# Designing a minibinder against an MmcQ family protein

The target is an MmcQ family protein from Bacillota.

Target sequence: MFYNEIFDKNIFNSKLAIAYGFSKVGDYYILQSDIDVENFNVIVKIGKYSFEVNVIELPFNEEYILFNVSDSKGKFVSKIRRNVNELIEDIVKNCFTSLDYRKILLDYVKEKYGTIPEEPWEDNNHATIKTTNTKKWYGIFMSIPYKTLGLDKSGKIDVLNVKLNQELIENLIDKKHFFPAYHMNKKYWISIVLDSDVDLNLVKSLIDKSFKLVEKVKD

Starting binder sequence: EELSEDDQDALDRLMFSMEIAIENGMDPAMFNIPEEEFKKIVKNPKAFREFVAEQKKKIAAFYASRR

Folding the sequences together gives this model.
């Protein structure tokens, strides 16, 4: 079963993985681990943007196929999944570096523009940034489902809306990191997916363009 | 000739706030307005700003009622 979405917000650290107990085999890092379920263990295989987990039933080393069926039910399968999830969480905690691009970019605008973010909604999901003089939004941070962007992928990702001129928006849209604005006028706003692959320096430059456009500062 | 730059910004912020309220369970019908009526509102800056203030009140009332 694959858990590749881990790479959306986490960077694999091979030195930490080796210290944790992974062995490098070709282009992969492999760990065989016991779980708190008698006669079962787990093989974790981590490659470039690939996180694979196979549950193995002992003593014949047969793959436990019911684990791979996402909708399978039963007390025993659920017990195995809980143990596997605990192992995955521990691996991510110890072998990956978590990326918080929202925090990095909020720190950037605080240092450069003195911006203090506002959270006008009680859901703690959204942060707005306003210009200094005109007091207008030049960015909105949020976490939204991938499916909301039209991507066939489960889970949520951090997104930043910024205001840009129409020509730049049209040139940036790639439906990978740059999407037509979520919940805003698509003529003037663009949505940026803040996964681990986004060009963070480009994002900072677009935030600067948004600030200048909204604050009405000439270059 | 429609909205001033400031009024367009206010509309963009309102629309985002409305969408968030709807995601939080507000009835989208609370924001229904005939297209012809909206066209008239947009042509009158005072009417537009009153319209924006009215929608903000609806949103505020929705959140106040969630306790």
């Amino acid at each position: 079963m694959f858990y590749n979405e881990i790479f959306d917000k986490n960077i694999f650290n091979s030195k930490l993985a080796i210290a944790y107990g992974f062995s490098k085999v070709g282009d992969y890092y492999i760990l065989q681990s016991d779980i708190d379920v008698e006669n079962f263990n787990v093989i974790v295989k981590i490659g470039k943007y690939s996180f694979e987990v196979n549950v193995i039933e002992l003593p014949f080393n047969e793959e436990y196929i019911l684990f791979n069926v996402s909708d399978s039910k039963g007390k025993f399968v659920s017990k195995i999944r809980r143990n596997v999830n605990e192992l995955i969480e521990d691996i991510v905690k110890n072998c990956f570096t978590s990326l918080d691009y929202r925090k990095i970019l909020l720190d950037y605008v605080k240092e450069k523009y003195g911006t203090i973010p506002e959270e006008p909604w009680e859901d703690n999901n959204h942060a707005t940034i306003k210009t200094t003089n005109t007091k207008k939004w030049y960015g909105i941070f949020m976490s939204i489902p991938y499916k909301t962007l039209g991507l066939d992928k489960s889970g949520k990702i951090d997104v930043l809306n910024v205001k840009l001129n129409q020509e730049l928006i049209e040139n940036l849209i790639d439906k990978k990191h740059f999407f037509p604005a979520y919940h805003m006028n698509k003529k003037y706003w663009i949505s940026i997916v803040l996964d681990s692959d986004v060009d963070l320096n480009l994002v900072k430059s677009l935030i600067d363009k948004s600030f200048k456009l909204v604050e009405k500062v000439k270059d | 000739e429609e909205l001033s730059e400031d009024d367009q910004d206010a509309l963009d912020r309102l629309m985002f706030s409305m969408e968030i309220a709807i995601e939080n369970g507000m009835d989208p019908a609370m924001f229904n307005i005939p297209e012809e009526e909206f066209k008239k509102i947009v042509k009158n800056p005072k009417a537009f700003r009153e319209f924006v203030a009215e929608q903000k009140k609806k949103i505020a009332a929705f959140y106040a009622s969630r306790r």

Every structure and every effect on binding described here is computed rather than measured.

## The middle of binder helix 1

Claim: a design with the binder changes Asp12Trp and Ser17Phe is predicted to bind about as well as the start. True or false?

Result: False; it is predicted to bind worse. Asp12 originally hydrogen-bonds to target Trp189, and Ser17 grazes target Trp121. With large rings at both positions, the binder cannot be placed reliably. Crowding or a lost hydrogen bond could be responsible. The start remains the working design.

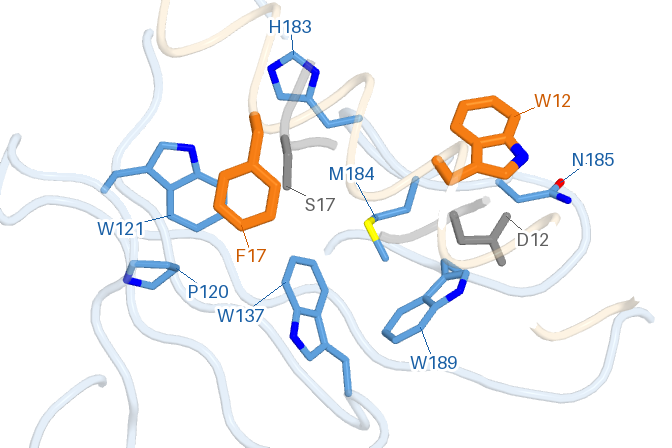
Asp12Trp and Ser17Phe, with old side chains in gray, new ones in orange, and target residues, including Trp121, Trp137 and Trp189, in blue. In every panel, a dashed line is a polar contact in that particular model; some don't hold up in repeat predictions, and the text doesn't count them.

Can you tell whether predicted binding gets worse or better with Asp9Asn, Glu19Asp and Tyr63Gln?

Result: Worse, most likely. In helix 1, Asp9 rests against target Lys136 and Glu19 against target His183, while Tyr63 in helix 3 brushes target Trp121. The new design has no dependable bound arrangement. Removing a negative charge beside a lysine may hurt, though either other change could matter too.

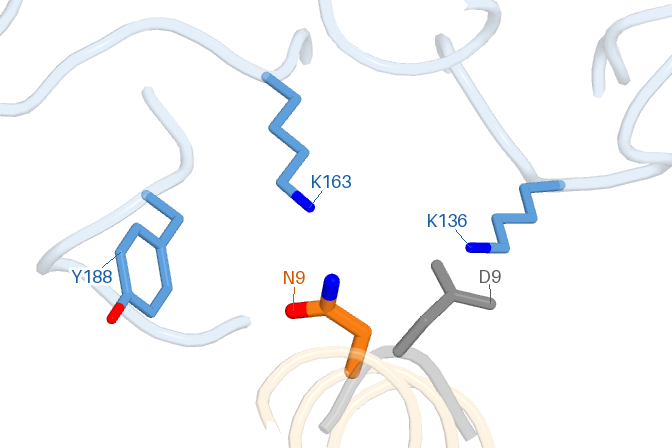
Asp9Asn with target Lys136, Lys163 and Tyr188.

Do Phe16Val, Ser17Ile and Tyr63Met weaken predicted binding?

Result: Yes, they do. Phe16 nestles among target Trp121, His126, Trp137, Ile140, Met142, His183 and Met184, whereas Ser17 and Tyr63 only skim that same Trp121. The new contacts are uncertain, but valine is probably too small to fill this aromatic and hydrophobic pocket.

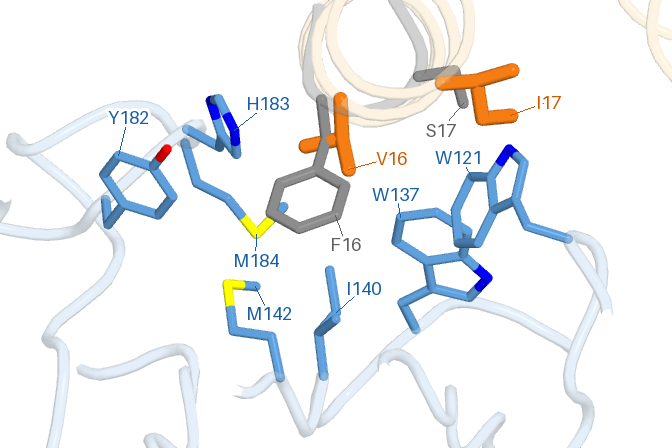
Phe16Val and Ser17Ile with target Trp121, Trp137, Ile140 and Met184.

Is the modelled interaction likely to be reinforced by Asp12Gln, Ser17Val and Glu19Thr?

Result: No, it is likely undermined. These changes replace the acids that meet target Trp189 and His183, along with the serine near target Trp121, and no convincing complex emerges. Valine and threonine branch close to the backbone and tend to destabilize helices, which is one possible cause.

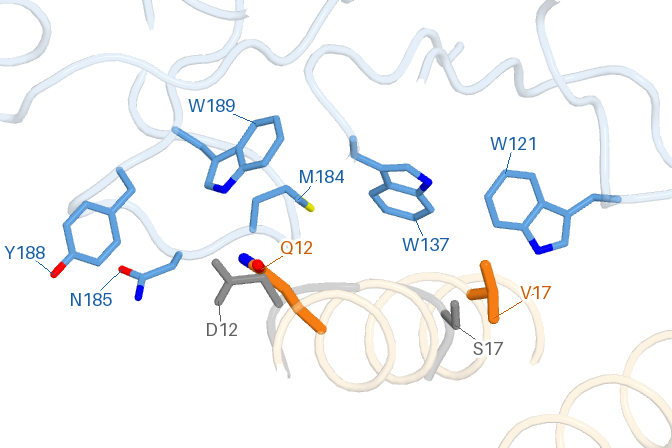
Asp12Gln and Ser17Val with target Trp121, Asn185 and Trp189.

What verdict would you give Phe16Leu on its own?

Result: Unfavourable; predicted binding goes down. This change alone leaves the binder's position on the target uncertain. Leucine is still hydrophobic, so the pocket around target Trp137, Ile140 and His183 seems to need the size or flat face of a ring as well. The working design is still the start.

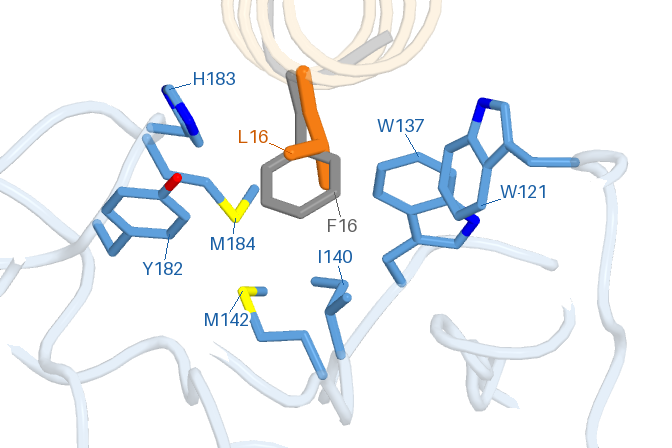
Phe16Leu with target Trp137, Ile140, Met142 and His183.

## Helix 1 along the target's Trp137 and His183 loops

Claim: the Arg13Glu design and the working design are predicted to bind about equally. True or false?

Result: False; the new design is predicted to bind far better. Arg13 lies against target Trp137, and Glu13 keeps that packing while adding a hydrogen bond to the tryptophan's backbone. Binder Asp9 gains salt bridges to target Lys136 and Lys163, and binder Asp12 gains a hydrogen bond to target Asn185, although binder Glu23 stops packing against target His183.

A carboxylate can accept a backbone hydrogen bond, which arginine's side chain cannot, and its charge probably suits the nearby lysines. This becomes the working design.

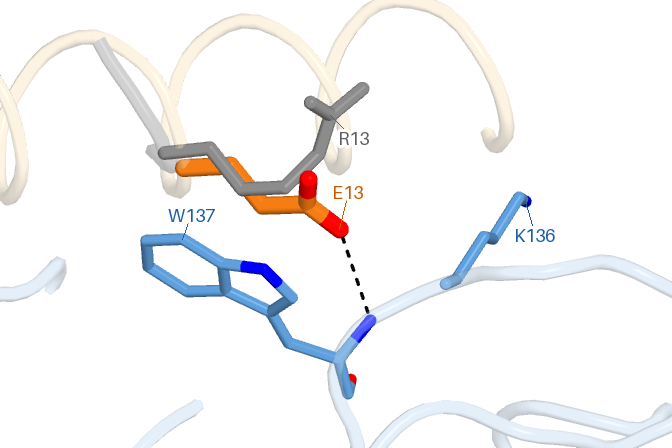
Arg13Glu with target Lys136 and Trp137.

Does predicted binding get worse or better with Ser17Phe alone?

Result: Worse, most likely. Ser17 hardly reaches target Trp121 and Trp137, while Phe17 presses against both and against target Pro120. Binder Glu23 also regains its packing with target His183. These added contacts do not explain the decline; perhaps the rigid ring fits only with strain. Ser17 stays.

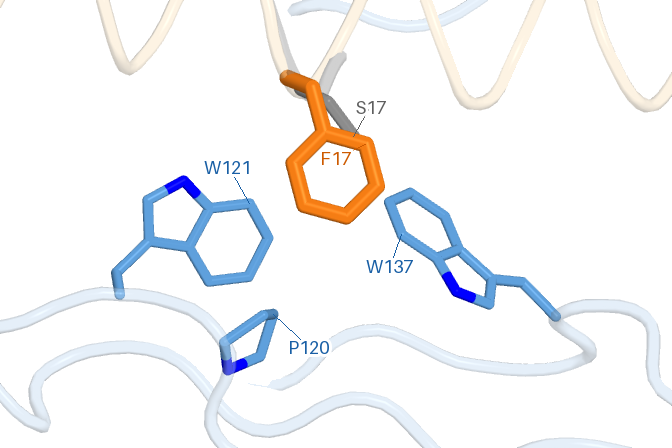
Ser17Phe with target Pro120, Trp121 and Trp137.

Do Asp12Pro, Phe16Ala and Glu19Asn weaken binding in the model?

Result: Yes, by a large margin. Pro12 loses the aspartate's hydrogen bond and packing with target Asn185, and Ala16 reaches only target Trp137 and Met184. Binder Gln8 also leaves target Tyr188. Asn19 keeps the packing against target His183 and adds a hydrogen bond to its backbone. A mostly emptied pocket and a helix-disrupting proline plausibly outweigh that addition.

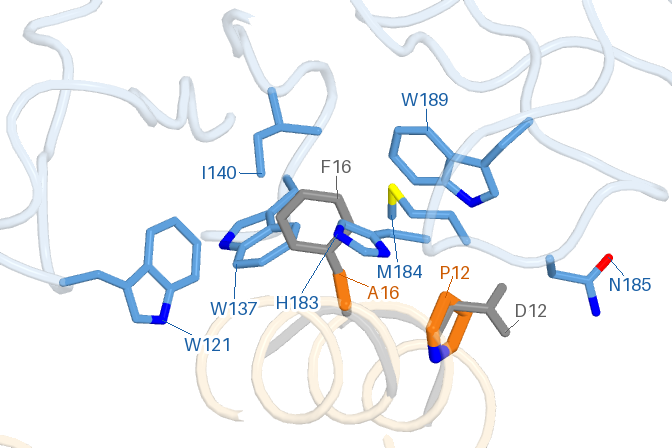
Phe16Ala and Asp12Pro with target Trp137, Met184, Asn185 and Trp189.

Are Glu13Gln and Ile20Leu likely to reinforce the predicted interaction?

Result: No, they likely undermine it. Gln13 still lies against target Trp137 but loses the hydrogen bond to its backbone. Leu20 meets target Trp121 and His126, as isoleucine does, and binder Phe16 gains a backbone-to-backbone hydrogen bond with target His183. Losing the glutamate's bond and charge looks the likelier cause, though neither change is tested alone.

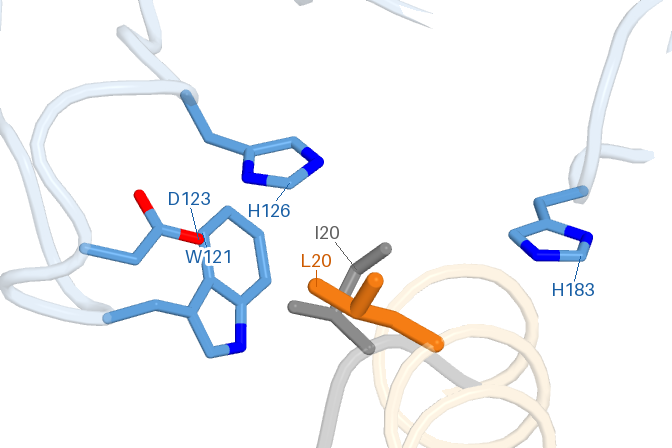
Ile20Leu with target Trp121 and His126.

How would you judge Gln8Leu together with Asp12Leu?

Result: Very unfavourable; predicted binding falls sharply. In the working design, Gln8 leans on target Tyr188 and Asp12 hydrogen-bonds to target Asn185. The leucine design yields no trustworthy placement. Leucine side chains cannot form hydrogen bonds, so this stretch may need polar groups despite the aromatic residues nearby.

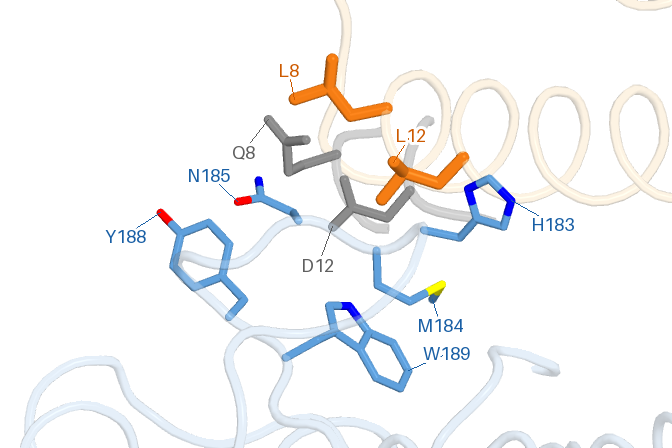
Asp12Leu and Gln8Leu with target Asn185, Tyr188 and Trp189.

Claim: Glu5Trp, Met15Gln and Phe16Gln leave predicted binding about equal to that of the working design. True or false?

Result: False; this design is expected to bind worse. Glu5 and Met15 make only glancing contacts, whereas Trp5 settles against target Tyr188 and Gln15 against target Met184. Gln16 stays in the pocket and hydrogen-bonds to target Asn161, but loses target Trp121, His126 and Met142. A polar amide is probably a poor substitute for the ring here.

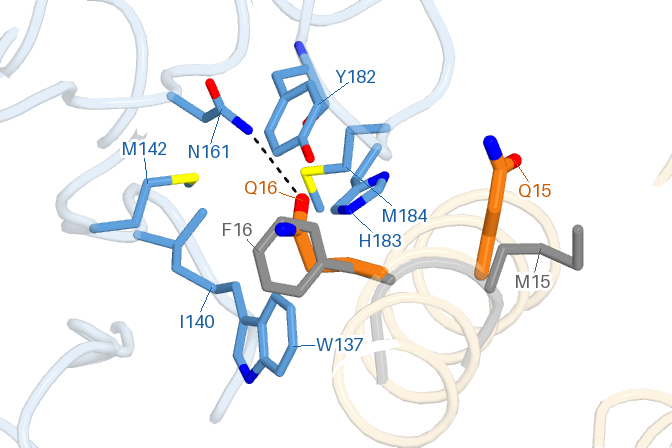
Phe16Gln and Met15Gln with target Trp137, Asn161, His183 and Met184.

Can you tell whether Glu13Asp, Phe16Leu and Glu19Arg make predicted binding worse or better?

Result: Far worse, most likely. The binder has no reliable placement, so only the old contacts offer clues. Aspartate may be too short to reach the backbone of target Trp137, and arginine reverses the charge beside target His183. Phe16Leu is already unfavourable alone in the starting design. The working design still carries only Arg13Glu.

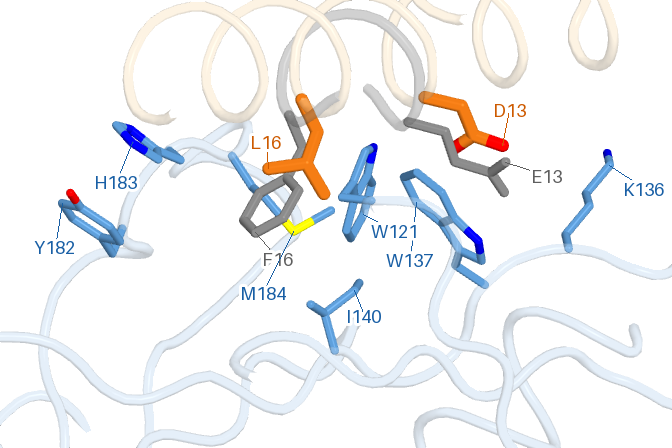
Phe16Leu and Glu13Asp with target Lys136, Trp137, Ile140 and His183.

## Helix 3 and the later turns of helix 1

Does Glu54Arg weaken predicted binding?

Result: No, it looks unaffected. Neither residue at this helix 3 position keeps a lasting contact with the target, which probably explains why even a charge reversal matters so little. The change is not carried forward.

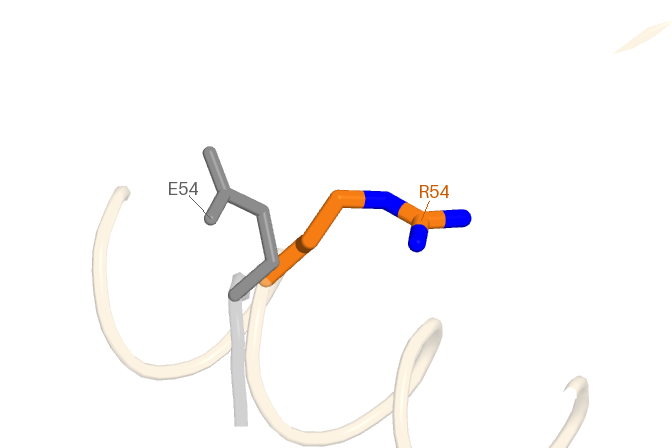
Glu54Arg, with no target residue near enough to draw.

Is the modelled interaction likely to be reinforced by Asn24His and Tyr63Arg?

Result: Yes, it is likely reinforced. Asn24 in helix 1 only brushes target Trp121 and Asp123, whereas His24 lies against the tryptophan and hydrogen-bonds to the aspartate. Arg63 keeps the tyrosine's contact with target Trp121, which also gains binder Ala21 and Phe62 as neighbours while losing Phe16.

Histidine offers both a ring and a hydrogen-bond donor, and arginine may suit this acidic loop, so the credit belongs to the pair. Both enter the working design.

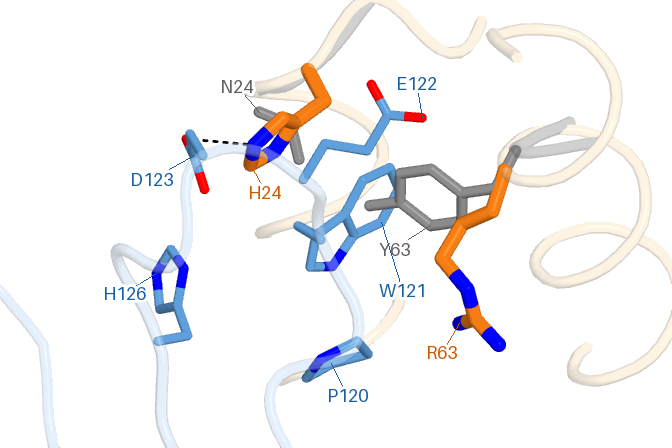
Asn24His and Tyr63Arg with target Trp121, Glu122 and Asp123.

What verdict would you give Phe62Tyr, Arg63Tyr and Arg67Val?

Result: Neutral; predicted binding is flat. Tyr62 loses the phenylalanine's contact with target Trp121, while position 63 keeps its own. At the binder's tail, Val67 gives up a faint contact with target Glu122. Elsewhere, binder Phe16 and His24 gain packing as Asp12 and Ala21 lose some, so the effects may cancel. Since His24 remains and Arg63 does not, histidine may be the more useful of that pair. None of these changes is kept.

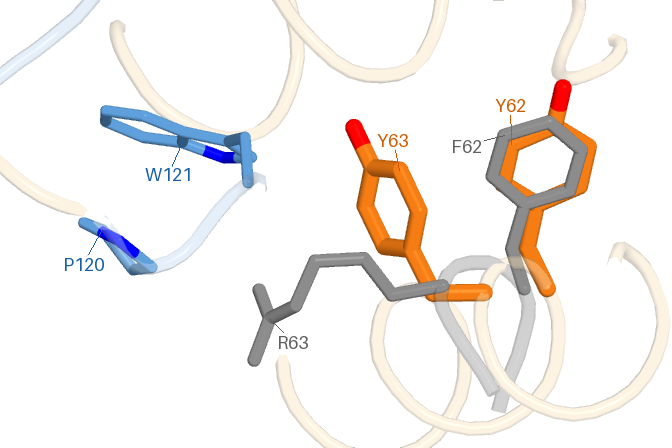
Arg63Tyr and Phe62Tyr with target Pro120 and Trp121.

Claim: a design with Ser17Met, Glu19Asn and Ile20Leu is predicted to bind about as well as the working design. True or false?

Result: False; it is predicted to bind better. Where Ser17 only grazes target Trp137, Met17 fits against target Pro120, Trp121 and Trp137. Asn19 retains the packing with target His183 and adds a hydrogen bond to its backbone, while Leu20 keeps the isoleucine's partners. Binder Met15 now meets target Met184 and Asn185, and the backbones of binder Phe16 and target His183 form a hydrogen bond.

Flexible methionine may settle where phenylalanine, with the same partners, fits awkwardly, but no change is isolated here. Asn19 and Leu20 also appear in earlier losing designs, so a poor combination need not condemn each member. All three changes are carried forward.

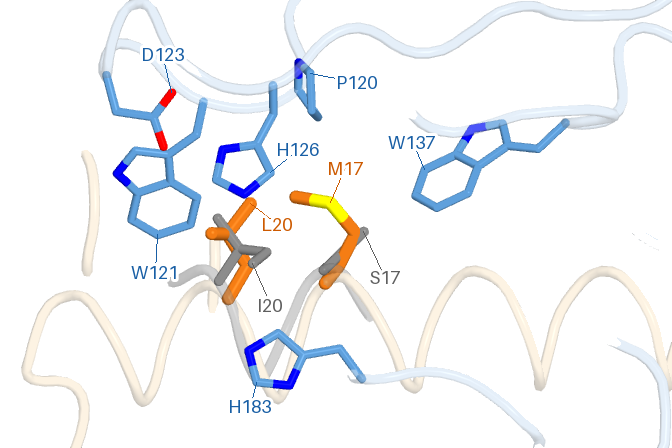
Ile20Leu and Ser17Met with target Pro120, Trp121, His126 and Trp137.

Would you expect binding to get worse or better with Met18Gln?

Result: Most likely neither, according to the prediction. Although it adjoins Met17 in helix 1, position 18 has no consistent target contact as either residue. Successive side chains point about a hundred degrees apart around a helix, so neighbours can play very different roles. Met18 stays.

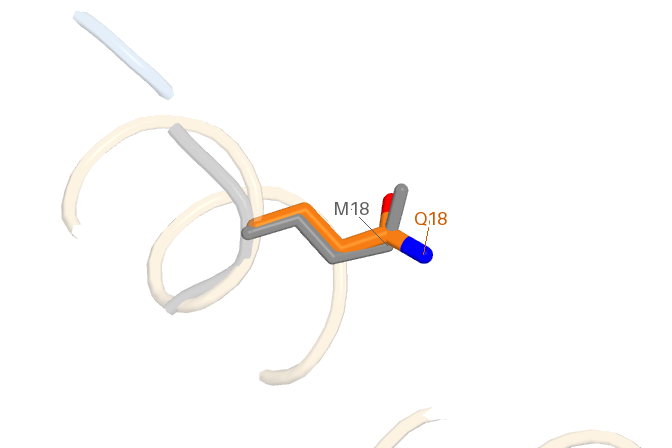
Met18Gln, with no target residue within drawing distance.

Does Lys57Arg weaken computed binding?

Result: No, it looks much the same. The change preserves a positive charge in helix 3, and neither side chain engages the target persistently. The working design keeps Lys57.

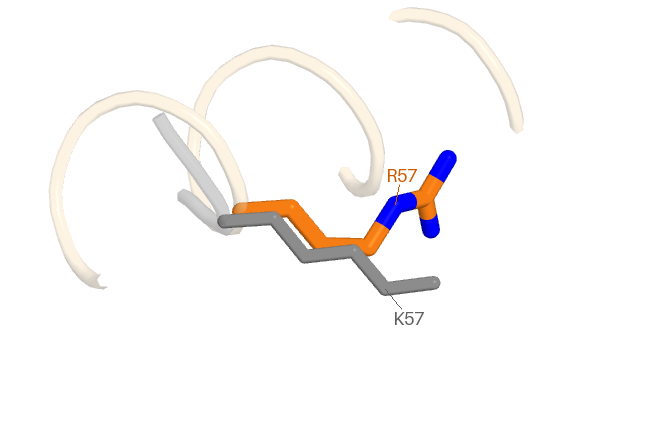
Lys57Arg, with no target residue close enough to show.

## The interface as a whole

The best design overall carries Arg13Glu, Ser17Met, Glu19Asn, Ile20Leu, Asn24His and Tyr63Arg. It is predicted to bind far better than the start, and its interface is modelled with confidence.

Final binder sequence: EELSEDDQDALDELMFMMNLAIEHGMDPAMFNIPEEEFKKIVKNPKAFREFVAEQKKKIAAFRASRR

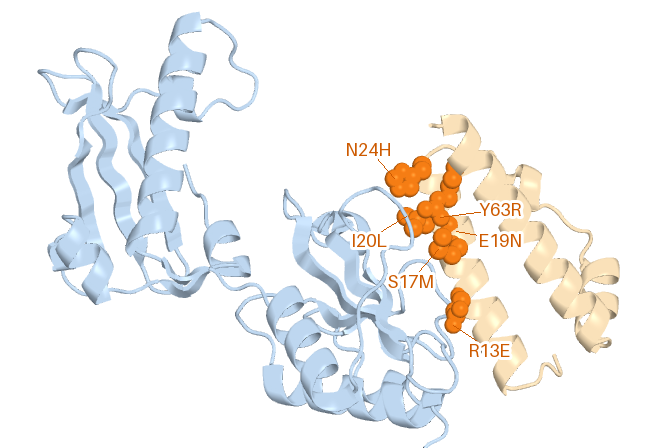
The whole final complex, with the target in pale blue, the binder in pale orange and the side chains that differ from the start as orange spheres.

The predictions favour a helix anchored by an aromatic ring, binder Phe16, in the pocket lined by target Trp137, Ile140, Met142, His183 and Met184. Before that anchor they favour acidic binder residues: Asp6 and Asp9 for the target's lysines, Asp12 for target Asn185 and Trp189, and especially Glu13 for the backbone of target Trp137.

Beyond the anchor, they favour polar Asn19 and Glu23 hydrogen-bonding to target His183, hydrophobic Met17 and Leu20 against target Trp121, and His24 reaching target Asp123. Binder Ile59, Phe62 and Arg63 cover the same tryptophan from helix 3. These residues are supported as a group rather than individually.

The predictions argue against smaller or polar residues at binder position 16, arginine at 13 and phenylalanine at 17. Replacing Asp12 also looks risky, though it is only tried alongside other changes. The changes at 18, 54 and 57, outside the interface, offer no predicted gain.